User: The target is LolSOBPb, from sand flies: MRYQYFILFAFFFLAYQTRAESPQRKCLRELEGTQVNCITYCTYNHYGFTNKNYKITKKHIEKFRDILIEYKAIPLSDNSKITNHIKACAKKAKSKVSNTTEEKCEKLVEYYKCVVDGKTLSWNLYAKVIDKYDKTFNV
The starting minibinder is: GFSPAEIAEIEAELKKLTDARLQIAVFILMDRLSAILDSPNPKTPADKEEIVELEQALDTIKKVLMANS

In silico complex, binder last:
């Protein structure tokens, strides 16, 4: 029937219907046409999961963990497991050489993929939790 | 909801996207889904069908992202 063109058109049209700006909406609006690989960095910076220099410190790892637990993507009993998982993903991202803005932004996309592995952290629960957390912002 | 043939076509198009663009697609679909689910209005039959289709598209994106893991 109707398929890829309708789906893609509907997706872009839906994005235009909203005026209240969360980090995802702001980052999408600002970067979609020019630096799409930087949208992850942009949102994660607003969330407190990384700093403005593309660095992931202990504080940022703990914030990420705390949000996942608070919003119920991870049970409190898995605190150590999720902390160690996020820390391992941050270490992996840190080990990649990155000199350009695009390379640094791509590291954050890889960090996201590592954290949301479908094992330690459910993809579906992550998506729901981040949507809820994102909407607590008005940027 | 989408038929299996429609899901296969959606999957084929999603496989052309980078991981960054797949993440954007998740954001857009979740934003719409939460708007429907959080609305105080009763869910119409059209709303219920849209929920099913949004969930099918999200599951398809998950499949594509997980294939790269």
């Amino acid at each position: 029937m109707r398929y890829q063109y309708f789906i893609l058109f509907a997706f872009f049209f839906l994005a235009y219907q909203t005026r209240a700006e969360s980090p995802q909406r702001k980052c999408l609006r600002e970067l979609e046409g020019t630096q799409v690989n930087c949208i992850t960095y942009c949102t994660y910076n607003h969330y407190g999961f990384t700093n403005k220099n593309y660095k992931i410190t202990k504080k940022h790892i703990e914030k990420f963990r705390d949000i996942l637990i608070e919003y119920k993507a991870i049970p409190l009993s898995d605190n150590s497991k999720i902390t160690n998982h996020i820390k391992a993903c941050a270490k992996k991202a840190k080990s990649k050489v990155s000199n350009t803005t695009e390379e640094k932004c791509e590291k954050l996309v890889e960090y996201y993929k590592c954290v949301v592995d479908g094992k330690t952290l459910s993809w579906n629960l992550y998506a729901k939790v981040i949507d809820k957390y994102d909407k607590t912002f008005n940027v | 909801g989408f038929s299996p043939a429609e899901i296969a076509e959606i999957e084929a198009e999603l496989k052309k996207l980078t991981d960054a663009r797949l993440q954007i697609a998740v954001f857009i679909l979740m934003d719409r889904l939460s708007a429907i689910l959080d609305s105080p209005n009763p869910k119409t039959p059209a709303d219920k069908e849209e929920i099913v289709e949004l969930e099918q598209a999200l599951d398809t994106i998950k499949k594509v992202l997980m294939a790269n893991s």
Where do they meet?

Advisor: The binder's second helix lies across a mostly helical site, including target L28, Y112 and W123 and the charged R25, E32 and K113. Its third helix also reaches target W123, and its first meets the target's N-terminal stretch. All structures and outcomes here are computed predictions, plausible but unmeasured.

User: The first variant is E13H. Binder E13, in the first helix, rests against target Q4. Verdict?

Advisor: Neutral, as predicted. H13 finds no lasting partner, suggesting that the contact matters little. The start remains the incumbent, the design that further edits build on.

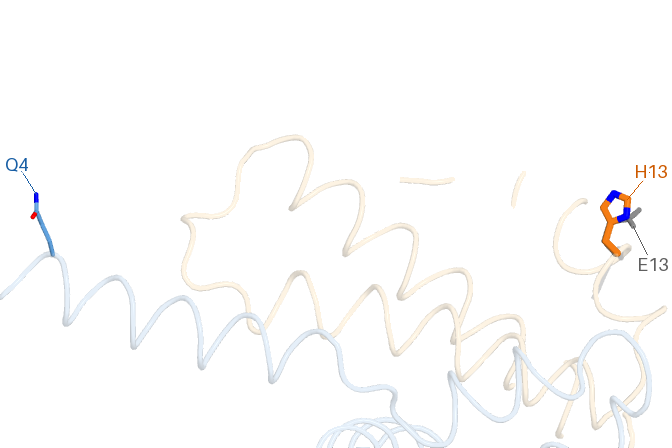
E13H beside target Q4, with the old side chain gray, the new one orange and target residues blue. Here and below, any dashes link polar atoms that lie close in one sampled model; only those that persist from model to model count as bonds in the text.

User: In the second helix, binder Q23 hydrogen-bonds to target T40 and touches Y112, while binder F27 meets target Q24. Tighter or looser after Q23W and F27N?

Advisor: Looser, by prediction, with no reliable placement for the binder. Tryptophan may crowd the site, or asparagine may supply too little nonpolar surface.

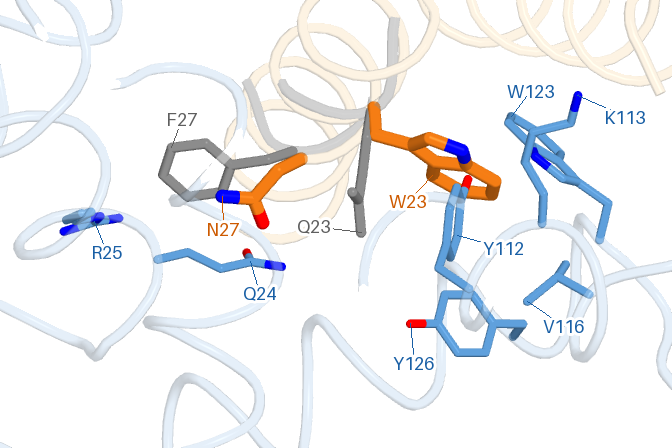
Q23W and F27N overlaid on the earlier pose, near target Q24, Y112 and W123.

User: Binder D19 forms a salt bridge with target K113, close to the like-charged E110. Binder N68 grazes that same lysine. Say what D19P with N68W does to the interaction.

Advisor: It is expected to loosen it, and the pose becomes uncertain. Proline removes the charge and may distort the second helix, though tryptophan could share the blame.

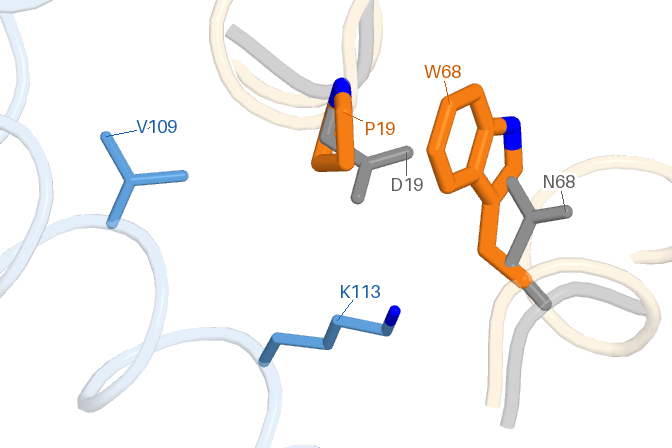
D19P and N68W near target V109 and K113.

User: Binder I24 sits against target L28 and I39, and binder K62, in the third helix, against target W123. Verdict on I24V with K62Y?

Advisor: Beneficial in the model, making this the incumbent. V24 retains target L28, Y62 retains target W123, and binder L65 moves from that tryptophan to target Y112 and K113. Aromatic packing at binder position 62 may help, but the edits are not separated here.

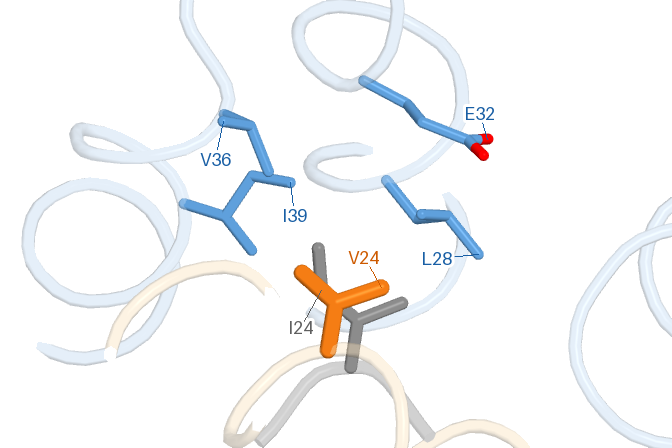
I24V among target L28, E32, V36 and I39.

User: Binder D19 pairs with target K113, which also takes a backbone hydrogen bond from binder N68 and brushes binder S69. Binder R32 now has no steady partner. Tighter or looser after D19Y, R32W, N68G and S69E?

Advisor: Much looser, the model predicts, with no dependable pose. Disturbing the surroundings of target K113, especially the salt bridge, is a plausible cause.

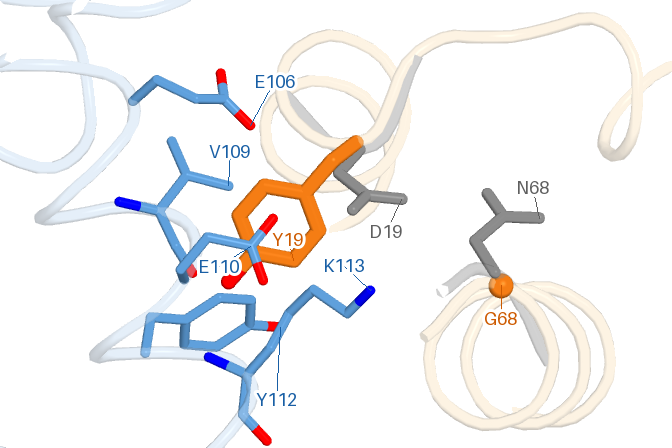
D19Y and N68G overlaid on the earlier pose, near target E106, E110 and K113.

User: Binder Y62 leans on target W123. Say what Y62Q does to the interaction.

Advisor: It loosens the predicted interaction. Q62 still reaches the tryptophan, but the binder shifts and its L65 loses target K113. Tyrosine's ring probably gives firmer support than a flexible amide, and Y62 stays.

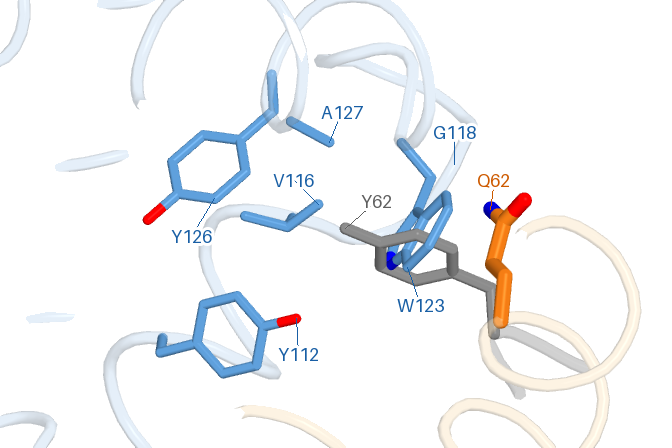
Y62Q near target Y112, V116 and W123.

User: Binder I28 contacts target L28, and binder Y62 contacts target W123. Verdict on I28V with Y62V?

Advisor: Strongly detrimental, as computed. No trustworthy placement emerges. Valine shortens both side chains and is a modest helix former, so packing or helix stability could suffer.

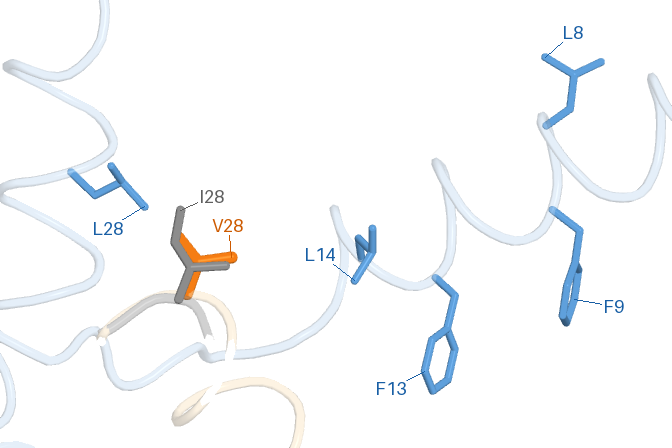
I28V near target F9, F13, L14 and L28.

User: Next come A20H, A25D, D31Q and Y62I. Binder A20 touches target N37, binder A25 has no steady contact, and binder Y62 meets target W123. Binder D31 forms salt bridges with target R25 and K135, near the like-charged D131. Tighter or looser?

Advisor: Far looser by prediction, and the pose is unresolved. Losing the salt bridges and the aromatic ring could both hurt, but no single edit can be blamed.

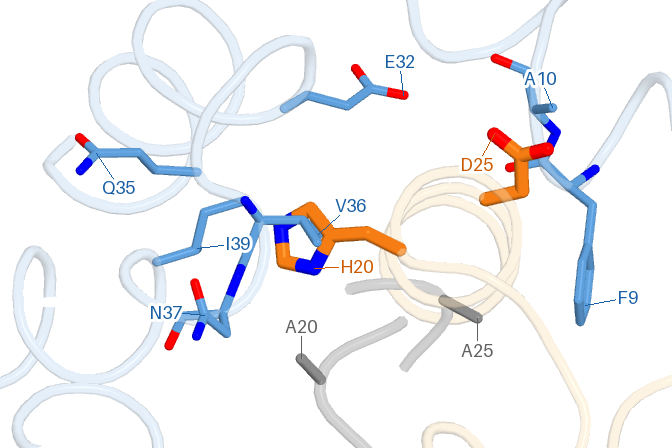
A20H and A25D overlaid on the earlier pose, near target E32, V36 and N37.

User: Binder I28 still lies against target L28. Say what I28K does to the interaction.

Advisor: It greatly tightens the modelled interaction, and this variant becomes the incumbent. K28 forms a salt bridge with target E32. Binder A20 gains target V36, while binder M66 loses target D117. Lysine's length and positive tip likely exploit an acid that isoleucine cannot pair with.

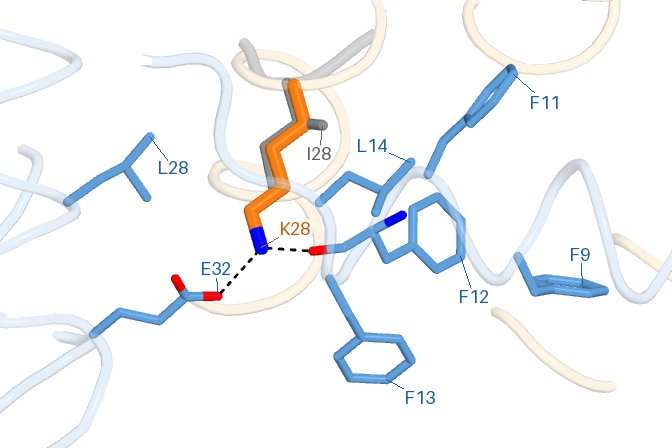
I28K near target F11, F12, L28 and E32.

User: Binder E6, in the first helix, has no stable contact. Binder M30 nestles against target A127, K128 and D131. Verdict on E6W with M30A?

Advisor: Strongly detrimental in the prediction. W6 finds no steady partner, and A30 only skims target A127 and D131. The pose shifts, bringing binder Y62 to target V116 and binder M66 to target D117. Those gains apparently cannot replace methionine's bulk, although E6W may contribute to the loss.

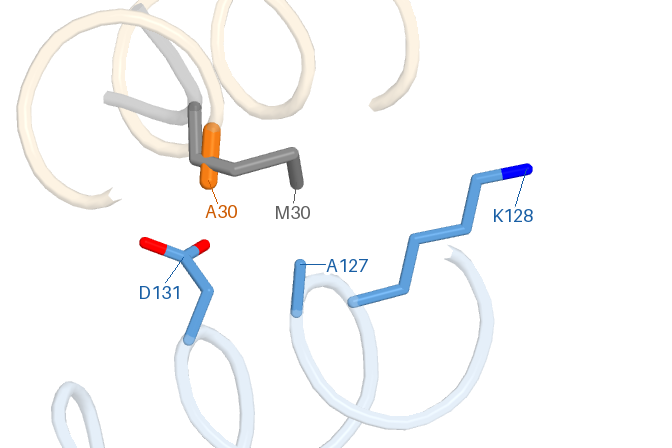
M30A facing target A127, K128 and D131.

User: Binder K28 pairs with target E32, and binder Y62 rests on target W123. Tighter or looser after K28L and Y62W?

Advisor: Much looser, as modelled. The new leucine touches target F11 and F12, and W62 spreads over target Y112, V116 and W123. This added nonpolar contact seems a poor trade for the salt bridge, though the larger ring may carry its own cost.

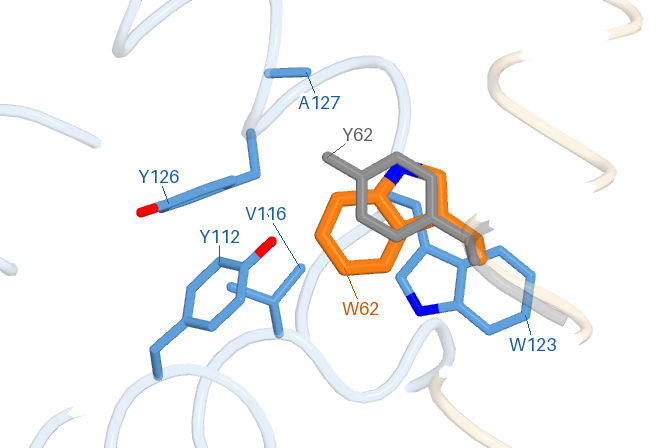
Y62W beside target Y112, V116 and W123.

User: Binder Q23 now touches target Y112, and binder F27 covers target Q24, L28 and I39. Say what Q23V with F27M does to the interaction.

Advisor: It is predicted to tighten it, so both edits carry forward. V23 keeps target Y112, and M27 keeps target Q24 and I39. The contacts alone do not explain the gain; smaller nonpolar side chains may simply fit better.

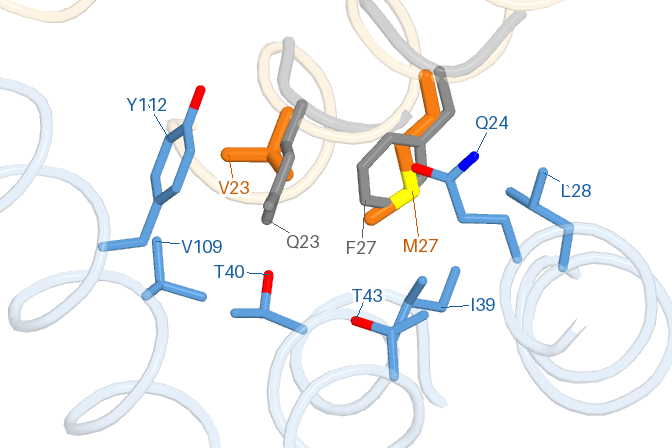
Q23V and F27M near target Q24, L28, I39 and Y112.

User: Binder R21 lies on target V36. Binder L65 contacts target Y112 and K113, with a backbone hydrogen bond to the latter. Verdict on R21A with L65H?

Advisor: Detrimental, by prediction. A21 hardly reaches target V36. H65 keeps both neighbours but lacks the hydrogen bond, and binder M66 loses target K113. Reduced contact at either site could be responsible.

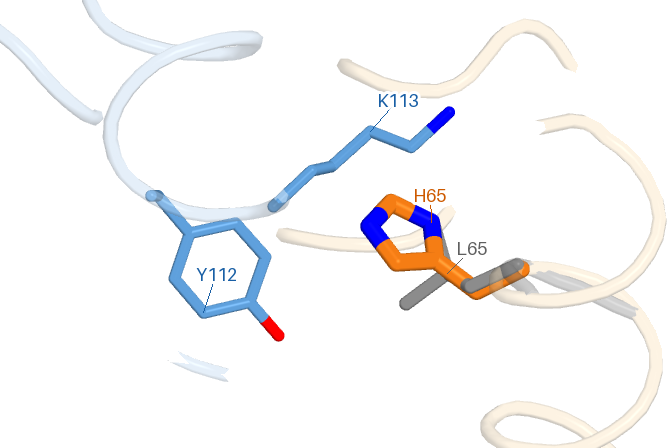
L65H near target Y112 and K113, with the old binder overlaid on the new pose.

User: Binder V23 touches target Y112, which binder V26 only grazes. Binder M27 meets target Q24 and I39, and binder M30 meets target A127, K128 and D131. Tighter or looser after V23I, V26Q, M27I and M30Y?

Advisor: Tighter in the model, giving a new incumbent. I23 adds target V109, Q26 hydrogen-bonds to target Y112 and touches target W123, I27 trades target I39 for L28, and Y30 adds target W123.

As the pose shifts, binder R21 and Y62 hydrogen-bond to the backbones of target E32 and V116, respectively. Binder L58 reaches target W123, while binder D31 loses its bridge to target K135. Fuller packing around the tryptophan may explain the gain, but the credit belongs to the set.

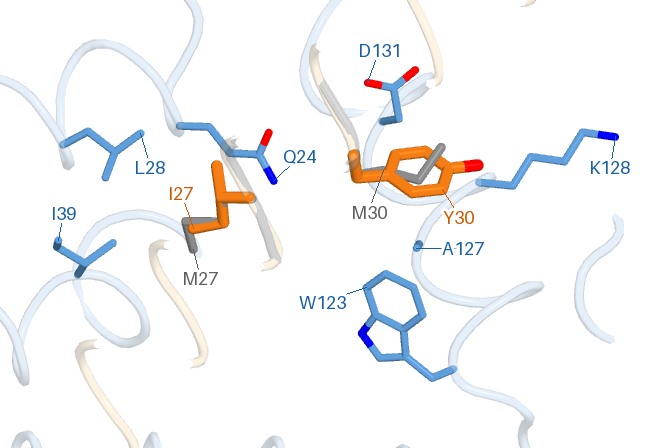
M30Y and M27I near target Q24, L28, W123 and D131, with the old binder overlaid on the new pose.

User: Binder R21 engages target E32 and V36, binder Y30 covers target W123, A127, K128 and D131, and binder L65 and M66 contact target K113. Verdict on R21Q, Y30M, L65M and M66Q?

Advisor: Detrimental, as computed. Q21 merely brushes target V36, and M30 keeps only target W123 and A127. In the shifted pose, M65 touches target Y112 and K113, Q66 hydrogen-bonds to the target's V116 backbone, and binder S69 bonds to target K113. Binder D31 also escapes the like-charged target D131. The losses at binder positions 21 and 30 may outweigh these gains.

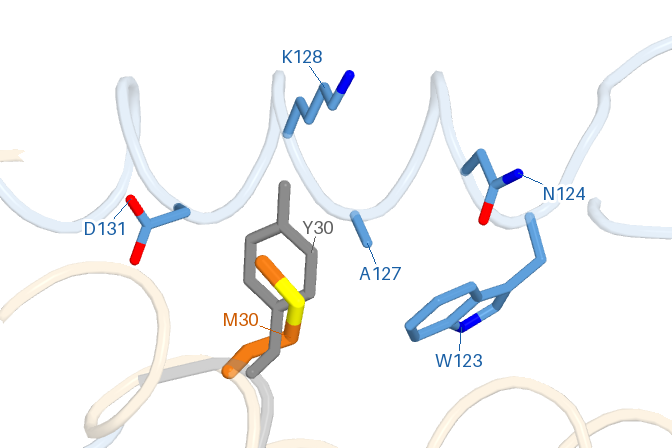
Y30M facing target W123, A127, K128 and D131.

User: Binder Q26 hydrogen-bonds to target Y112 and touches W123. Binder D31 pairs with target R25, close to D131. Tighter or looser after Q26F and D31W?

Advisor: Looser is the prediction. F26 meets target W123 and A127, while W31 hydrogen-bonds to target Q24 and lies against target R25 and L28. Binder K28 loses target L28, and binder Y30 loses target W123. The big rings sacrifice the earlier polar pairings and probably displace their neighbours.

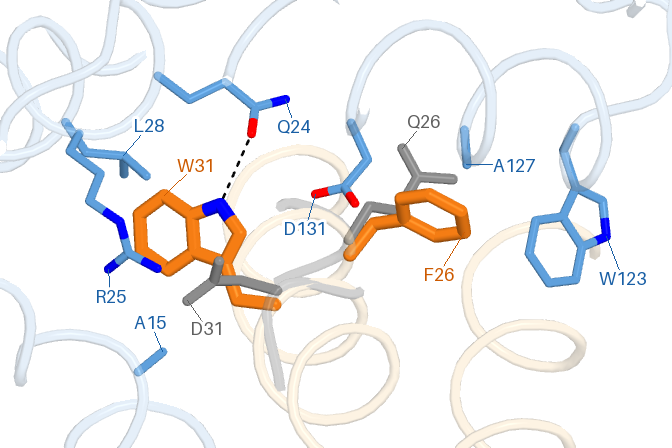
Q26F and D31W near target Q24, R25, L28 and W123.

User: Which design ranks best overall?

Advisor: The incumbent, carrying Q23I, I24V, V26Q, F27I, I28K, M30Y and K62Y. It ranks far above the start, with a confidently predicted interface.

Its sequence is: GFSPAEIAEIEAELKKLTDARLIVAQIKLYDRLSAILDSPNPKTPADKEEIVELEQALDTIYKVLMANS

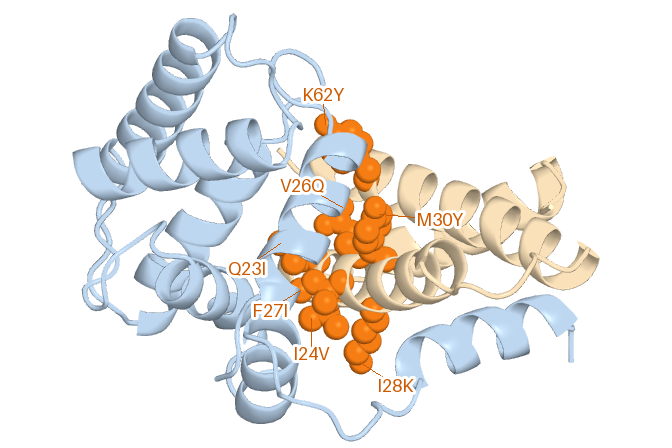
The final complex, with the target pale blue, the binder pale orange and side chains that differ from the start as orange spheres.

User: What does this target want from a binder?

Advisor: The predictions favor lysine at binder position 28, paired with target E32, and tyrosine at binder position 62, against target W123. Single edits support both.

The other preferences come from grouped edits and are less certain. Along the binder's second helix, they favor medium-sized nonpolar side chains at 23, 24 and 27, facing target V109, Y112 and L28. Binder position 26 suits a hydrogen-bonding partner for target Y112, and position 30 a large side chain spanning target W123 to D131. They also favor keeping binder D19, R21 and D31 opposite target K113, V36 and R25, respectively, and binder L65 beside target K113.

Variants tend to fare worse when they remove those salt bridges, shrink binder position 21 or 30, or put large rings at 23, 26 or 31. Extra contact does not reliably improve predicted binding when it costs a well-placed charge pair.